Target, ribonuclease H from bacteria: MGEIQIYTDGSSRGNPGPGGFGTILVGGKRQKEISGGFRRTTNNRMELLAVIVGLEALKLPNLKVLVVSDSKYVVDAVEKGWIVNWQKRGYAKVKNPDLWKRFMQVYAKHQVRFQWVKGHNNHPMNERCDKLAYAAASSNPTAIDHGFEAMERSGLL

Starting binder, an antibody Fv: VH: DVQLVESGGGLVQPGGSRKLSCAASGFTFSNHNMHWVRQAPEKGLEWVAYIDSAGDIKYYADTVKGRFTISRDNPKNTLFLQMTSLRSEDTAMYYCARAARGGFILDSAMDVWGAGTTVTVSS VL: DIQLTQSPASLAVSLGQRVTISCRASESDLYLFFDGVQWYQQKPGQPPKLLIYATDKLHSGVPARFSGSGSGTDFSLNIHPVEEDDIAMYFCQQRDSLYWTFGGGTKLEIK

In silico complex, binder last:
């Protein structure tokens, strides 16, 4: 069984502001597009959520997965091993701990590696994800990023 | 009430052109991805085209690719299908359909359909 | 691209009976990131109406006598008990990458 590719992008109209993500899974001859928008969120939350949603869409365990992202925020945290230390410390002083906990749950199910790509650099699949994320952010989204809005109200951002 | 109303059908000669319209009401049209689906007389359903909520992403069935163009005018709550180089095989009832929204798996289901408009391609 | 094959093409049953309509996908690799099969009802002279989404989820307002099931390449729509109002064509549908594919349809009649 070959490696599954997951292409991701996040977007926001303001930071914080309306935001969206775009995710494309490719396996064999198949591909699947996923997107979603939120009324108030951040760019980094959408970049990370795009990855989480892609991994959660996998229906088999223990797959070999390549995640392609233009987010240094996400890629460095995984590839440099920061998330292991964050988990050991209960995510103390870590941005977006709700999403990182969710990420670790699905990340552990698979053999996942990351590839960083420079944004806006003629990568057709990343350009498609960018369009999906932008369209979602621009659709007057009404969905609530509960983790973000709860933290904003309590001053924990 | 949520409603989709198609118009612009009729009789057309092979090789001709026709533009279909779909007027949306009762929901925020600009928040929804949309489809065209057709049904030949006494036949099954065939997906024709898709357009995202912003009008940036468009997909077509292989049977119509290069001949049909889906578009939308969000301020006017209207979806369009421009058809060219029409063939007898394009004779069908044409339905406008709204993609269902929900969760992170989007656009698989079509939860609202119009009553359709008939295109007849005949010499 | 996926082809969806429905069976039977038509059937006639008595009121109150159970009906099972089958939908088979031509390829199984959809199961890697599967989003399910949809079922639609089309009564004579009417547009299609969504019954079931994501294989087994009942759309809002649809009677509980309709149900869906399936996995891999094999999917079913069940109607029990069959009522006169159920005279219709039934279509399965799946998203296949960048395409939406419908089955050929099943005509249900009451004896």
């Amino acid at each position: 069984m070959g490696e599954i590719q997951i292409y991701t992008d996040g977007s926001s109209r303001g930071n914080p502001g309306p935001g969206g993500f775009g995710t494309i899974l490719v396996g064999g001859k198949r591909q699947k597009e996923i997107s979603g928008g939120f009324r108030r969120t951040t760019n980094n939350r959408m970049e990370l959520l795009a990855v989480i949603v892609g991994l959660e869409a996998l229906k088999l365990p223990n797959l070999k997965v390549l995640v392609v992202s233009d987010s240094k925020y996400v890629v460095d945290a995984v590839e440099k091993g920061w998330i292991v230390n964050w988990q050991k410390r209960g995510y103390a002083k870590v941005k977006n701990p709700d999403l990182w906990k969710r990420f670790m749950q699905v990340y552990a199910k698979h053999q996942v590696r990351f590839q960083w790509v420079k944004g806006h650099n003629n990568h057709p699949m990343n350009e498609r994800c960018d369009k999906l994320a932008y369209a979602a952010a621009s659709s007057n989204p009404t969905a609530i990023d509960h983790g973000f809005e709860a933290m904003e109200r309590s001053g924990l951002l | 009430d949520v409603q989709l109303v198609e118009s612009g059908g009729g009789l057309v000669q092979p090789g001709g052109s026709r533009k279909l319209s779909c007027a949306a009401s009762g929901f925020t049209f600009s928040n929804h991805n949309m489809h065209w689906v057709r049904q030949a007389p006494e036949k099954g359903l065939e997906w024709v085209a898709y357009i995202d909520s912003a009008g940036d992403i468009k997909y077509y069935a292989d049977t119509v690719k290069g001949r049909f163009t889906i578009s939308r005018d969000n301020p006017k709550n209207t979806l369009f299908l421009q058809m060219t180089s029409l063939r007898s095989e394009d004779t069908a009832m044409y339905y406008c359909a709204r993609a269902a929204r929900g969760g992170f798996i989007l656009d698989s289901a079509m939860d609202v359909w119009g009553a359709g408009t008939t295109v007849t391609v005949s010499s | 691209d996926i082809q969806l094959t429905q069976s039977p093409a038509s059937l006639a049953v008595s009121l109150g009976q159970r009906v099972t309509i089958s939908c088979r996908a031509s390829e199984s690799d959809l199961y890697l990131f599967f989003d399910g099969v949809q079922w639609y009802q089309q009564k004579p002279g009417q547009p299609p109406k969504l019954l079931i989404y994501a294989t087994d989820k009942l759309h809002s307002g649809v009677p509980a006598r309709f149900s869906g099931s399936g996995s891999g390449t094999d999917f079913s729509l069940n109607i029990h008990p069959v009522e006169e109002d159920d005279i219709a064509m039934y279509f399965c549908q799946q998203r296949d990458s960048l395409y939406w594919t419908f089955g050929g349809g099943t005509k249900l009649e009451i004896k």

All structures and binding outcomes described here were computed, and none was measured. Binder residues carry H: for the heavy chain or L: for the light chain and are numbered sequentially along each chain. Residues without a prefix belong to the target.

The site spanned a strand running from R30 through S35, a loop holding K59 and L60, and a helix bearing K131 and L132 that led toward S139. In the starting model, the light chain covered the loop and the strand's basic residues. The heavy chain lay along the helix and reached the hydrophobic side chains of F21, I34 and V53. Each round mutated the best design so far, called the reference.

## Round 1: L:31

The variant with Y to E at position L:31 was predicted to bind about as tightly as the reference. In CDR-L1, tyrosine had rested against L60, whereas glutamate only grazed K59 and L60 and formed no salt bridge with the lysine. The tyrosine's packing seemed dispensable, but the starting design remained the reference.

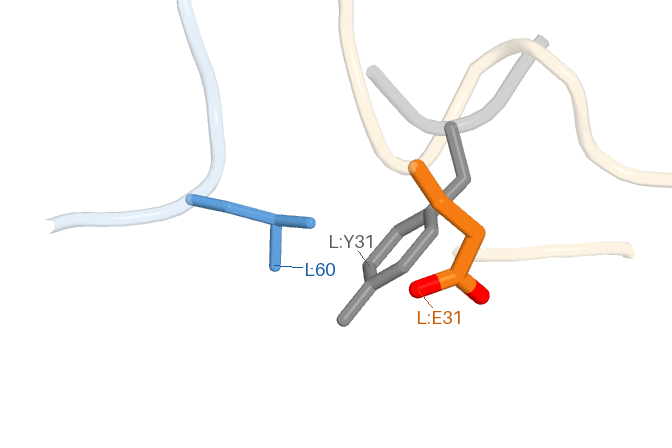
Y to E at position L:31 beside L60, with the old side chain gray, the new one orange and the target blue. Throughout, dashed lines are the polar contacts of just the one model drawn; the discussion ignores those that don't recur across predictions.

## Round 2: H:106

L to I at position H:106 appeared to improve predicted binding and was carried forward. This CDR-H3 leucine had packed against S35, while isoleucine only skimmed E33, I34 and S35. Elsewhere, L:E27 gained a salt bridge to K29, and some packing against L132 and E33 disappeared. These contacts did not clearly explain the gain.

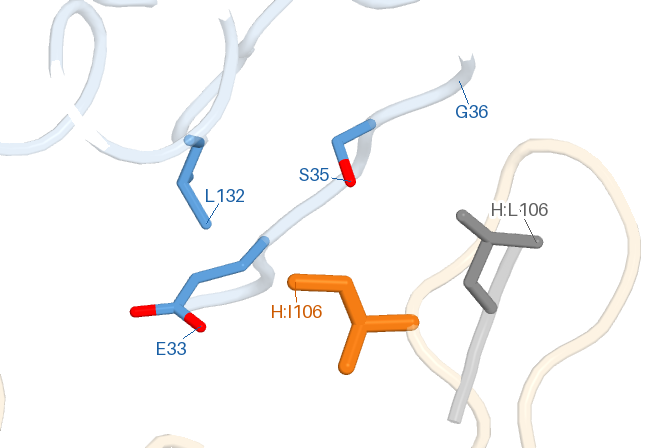
L to I at position H:106, with E33, S35, G36 and L132.

## Round 3: L:95

Given R to K at position L:95, the binder's modelled hold stayed about the same, and the mutation was not kept. The CDR-L3 arginine had formed a salt bridge with E33, which the shorter lysine hardly reached. New packing by other residues against L132, R30 and E33 may have offset the loss.

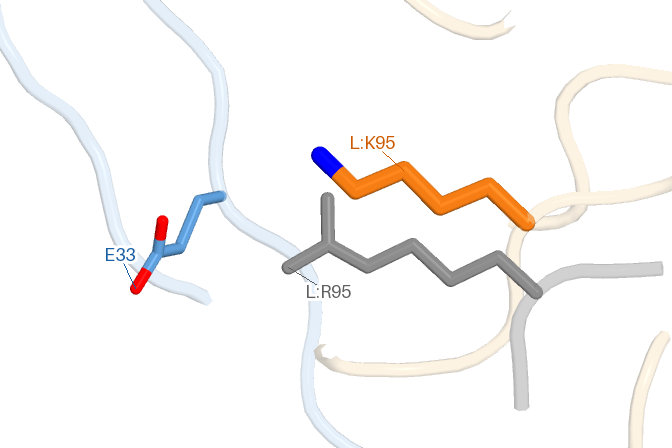
R to K at position L:95, with E33.

## Round 4: H:31

For N to S at position H:31, the predicted consequence was better binding, and the variant became the reference. Asparagine in CDR-H1 had leaned on S139. Serine kept that contact and added a hydrogen bond to the S139 backbone, while H:A54 and H:I57 picked up packing against A135 and L132. The smaller side chain probably let the heavy chain settle against the helix.

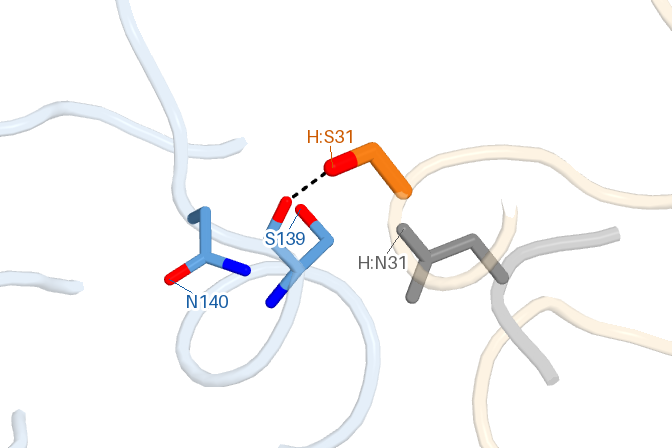
N to S at position H:31, with S139 and N140.

## Round 5: H:54

A to V at position H:54 was expected from the model to improve binding greatly, and it was kept. Alanine in CDR-H2 had packed against A135, and valine reached Y134 as well. Its extra methyl groups plausibly filled space along the helix and buried more nonpolar surface.

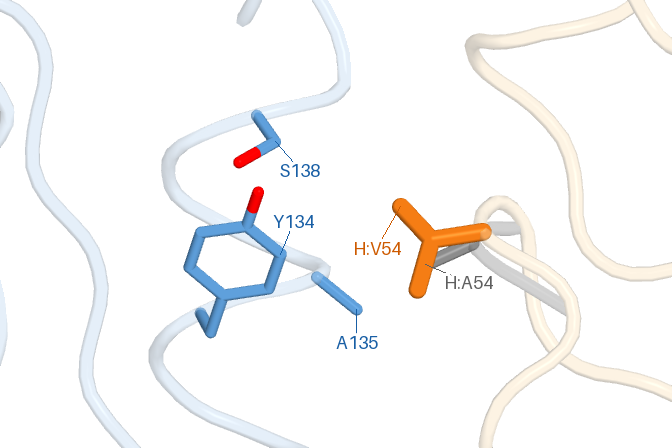
A to V at position H:54, with Y134, A135 and S138.

## Round 6: L:31

With Y to E at position L:31 placed in the updated reference, predicted binding was about unchanged. Packing against L60 gave way to a glancing contact with K59, and L:D35 gained a salt bridge to K32. As in round 1, the position seemed tolerant, and tyrosine stayed.

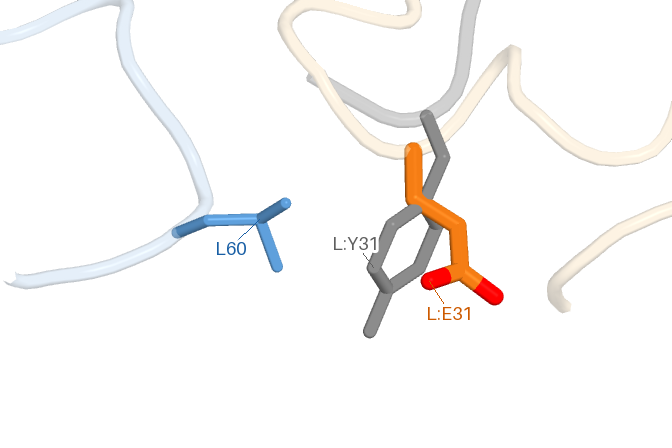
Y to E at position L:31, with L60.

## Round 7: H:31

The variant with S to L at position H:31 was predicted to bind far less tightly than the reference and was dropped. Leucine still touched S139 but had no hydroxyl to bond with its backbone. H:V54 also lost contact with Y134. Together with round 4, this suggested that the spot suited a small hydrogen-bonding side chain better than a larger one.

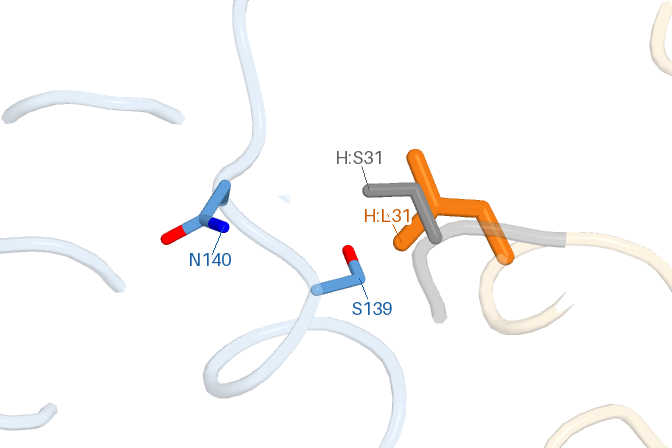
S to L at position H:31, with S139 and N140.

## Round 8: H:106

I to L at position H:106 appeared to have little effect on computed binding, so isoleucine stayed. In this reference it lay against S35, whereas the restored leucine only brushed E33. Meanwhile, L:L30 gained packing against R30, and L:L98 against R128. Since undoing round 2 had no clear cost, isoleucine's earlier advantage may have depended on the surrounding design.

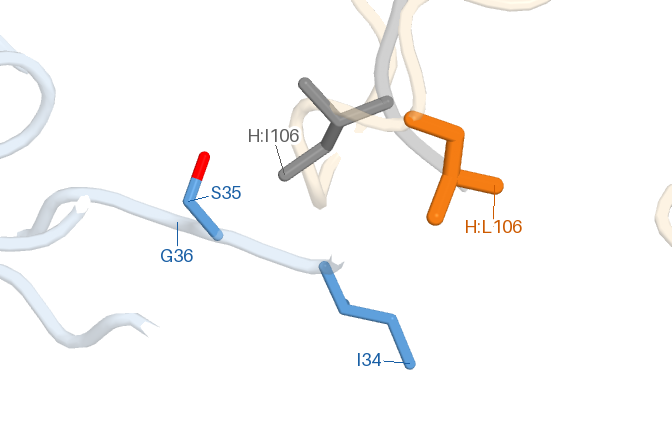
I to L at position H:106, with I34, S35 and G36.

## Round 9: H:30

With S to G at position H:30 present, the modelled grip on the target held steady. This CDR-H1 serine had been at the fringe of S139 and N140, and glycine remained marginally in touch with S139. Unlike its neighbour H:S31, the side chain seemed to contribute little. The reference was unchanged.

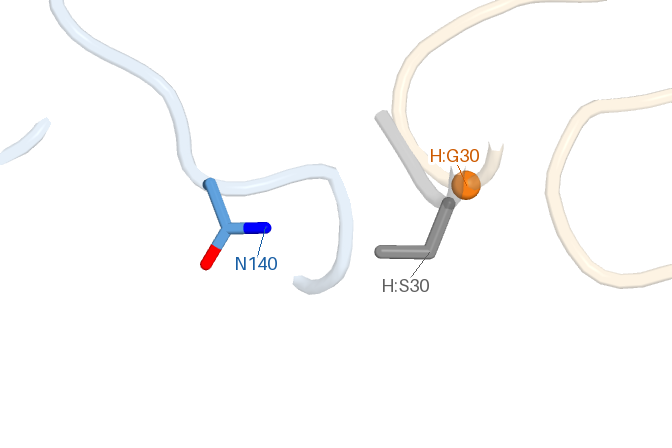
S to G at position H:30, with N140.

## Round 10: L:32

For L to Y at position L:32, the computed result was similar binding, and leucine was retained. Packing by this CDR-L1 residue shifted from M1 and L60 to M1 and I4. Its backbone hydrogen bond with the K59 backbone survived, which may explain the tolerance. H:V54 lost its Y134 contact here too, so that contact alone probably did not decide outcomes.

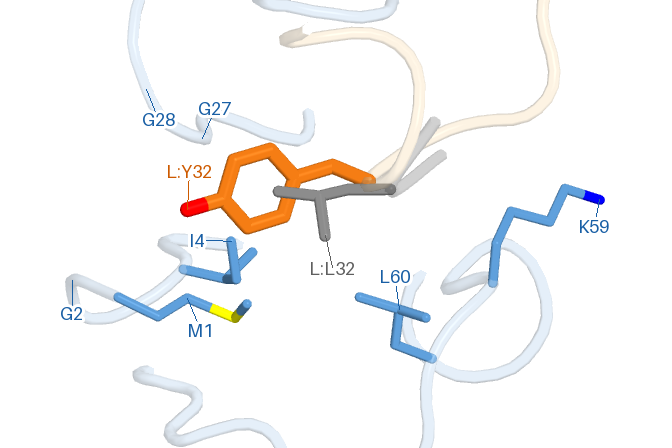
L to Y at position L:32, with nearby residues including M1, I4, K59 and L60.

## Round 11: L:35

D to T at position L:35 was predicted to leave binding much as it was, and it was not adopted. Both side chains made only slight contact with K32 from CDR-L1. Nearby, L:F34 gained packing and a backbone hydrogen bond with A57, while L:F33 lost contact with G27. The aspartate's salt bridge to K32 came and went between models, suggesting that it was no firm anchor.

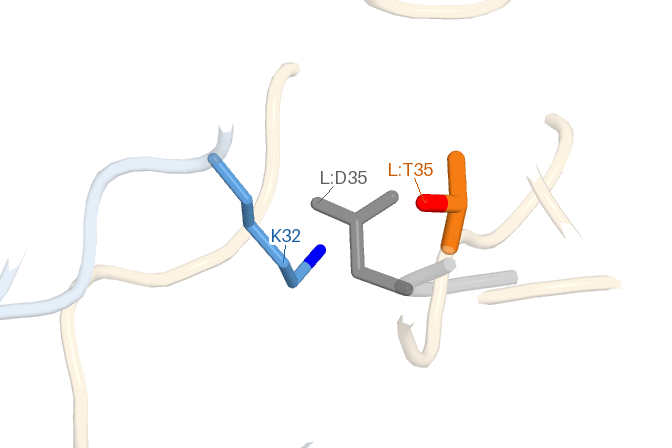
D to T at position L:35, with K32.

## Round 12: L:96

With D to Q at position L:96 in place, modelled binding roughly matched the reference, which was retained. Neutral glutamine gave up the CDR-L3 salt bridge to R30, while L:D35 gained one to K32. Other light-chain acids near R30 may have made this charge redundant.

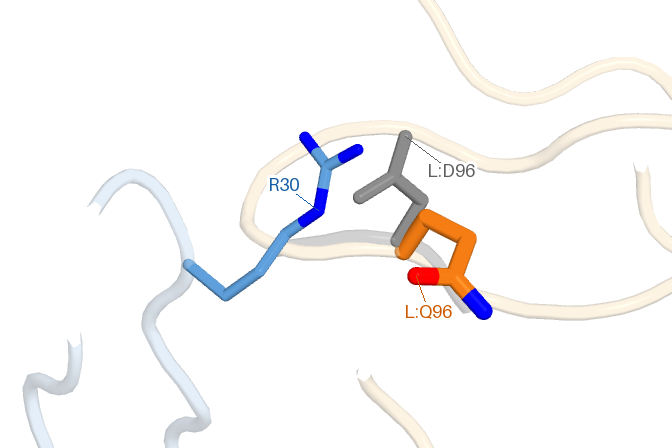
D to Q at position L:96, with R30.

## Round 13: H:104

The variant with F to I at position H:104 was predicted to bind more tightly and became the reference. The CDR-H3 phenylalanine had contacted F21, F38 and V53, whereas isoleucine packed only against F21. A compact aliphatic group may have fitted this hydrophobic patch with less strain, though the contacts alone did not account for the improvement.

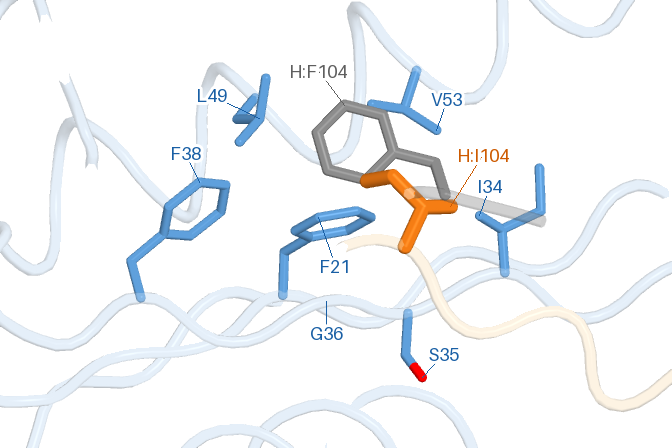
F to I at position H:104, with nearby residues including F21, I34, F38 and V53.

## Round 14: H:59

Y to N at position H:59 appeared to impair predicted binding severely and was discarded. From CDR-H2, tyrosine had packed against E33 and hydrogen-bonded to both E33 and R128, linking strand and helix. Asparagine, presumably too short, made no lasting target contact. H:V54, H:D56 and H:R101 also lost their respective contacts with Y134, K131 and S139.

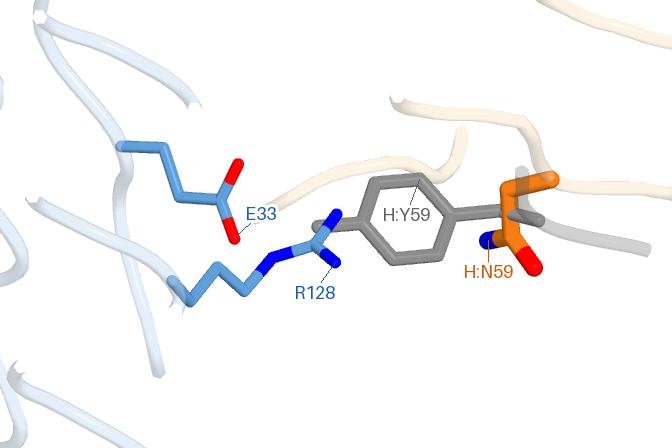
Y to N at position H:59, with E33 and R128.

## Round 15: H:59

Given Y to W at position H:59, the binder's modelled hold loosened sharply, and tyrosine again stayed. Tryptophan lost the bonds to E33 and R128 and found no stable contact of its own, while H:V54 parted from Y134. An aromatic ring was apparently not enough without tyrosine's shape and terminal hydroxyl.

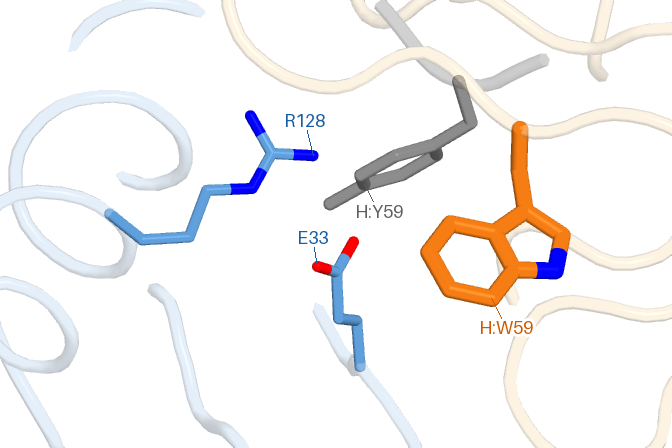
Y to W at position H:59, with E33 and R128.

## Round 16: H:57

For I to T at position H:57, the predicted consequence was much weaker binding, and the mutation was rejected. The CDR-H2 isoleucine had lain against K131 and L132. Threonine instead touched and hydrogen-bonded to R128, while H:V54 and H:D56 lost their packing against Y134 and K131. The new polar bond seemed a poor substitute for nonpolar coverage of the helix.

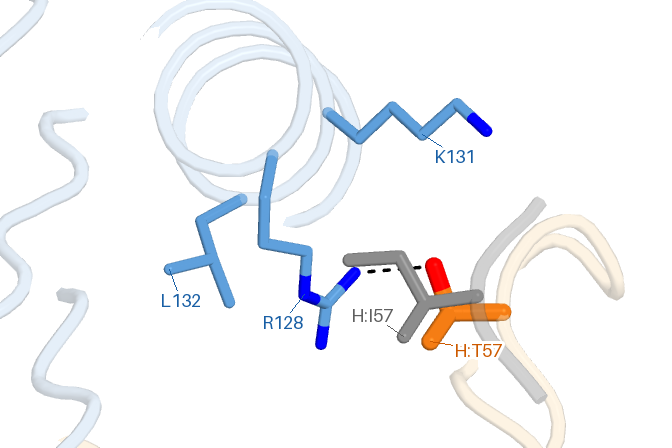
I to T at position H:57, with R128, K131 and L132.

## The resulting design

The best design was the reference from round 13: VH: DVQLVESGGGLVQPGGSRKLSCAASGFTFSSHNMHWVRQAPEKGLEWVAYIDSVGDIKYYADTVKGRFTISRDNPKNTLFLQMTSLRSEDTAMYYCARAARGGIIIDSAMDVWGAGTTVTVSS VL: DIQLTQSPASLAVSLGQRVTISCRASESDLYLFFDGVQWYQQKPGQPPKLLIYATDKLHSGVPARFSGSGSGTDFSLNIHPVEEDDIAMYFCQQRDSLYWTFGGGTKLEIK

It carried N to S at position H:31, A to V at position H:54, F to I at position H:104 and L to I at position H:106. It was predicted to bind far better than the starting design, and its interface was modelled with confidence.

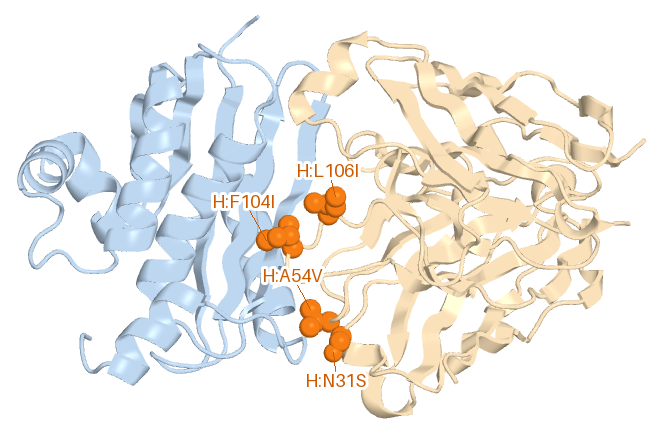
The whole final complex, with the target pale blue, the binder pale orange and the side chains that differ from the start as orange spheres.

## What the predictions favored

Along the helix and adjoining loop, the predictions favored a small hydrogen-bonding serine at H:31, branched nonpolar side chains at H:54 and H:57, and tyrosine at H:59 to bridge E33 and R128. In CDR-H3, isoleucine was preferred to phenylalanine at H:104, beside F21. Its edge over leucine at H:106 was less consistent.

H:I105 paired with the S35 backbone and L:F33 packed broadly around L25 and K32, though neither was mutated. The light chain also supplied salt bridges to R30, K32 and E33, but it tolerated each single mutation tried. The changes to avoid, by these predictions, were bulky leucine at H:31, polar threonine at H:57, and replacements at H:59 that gave up tyrosine's hydrogen bonds.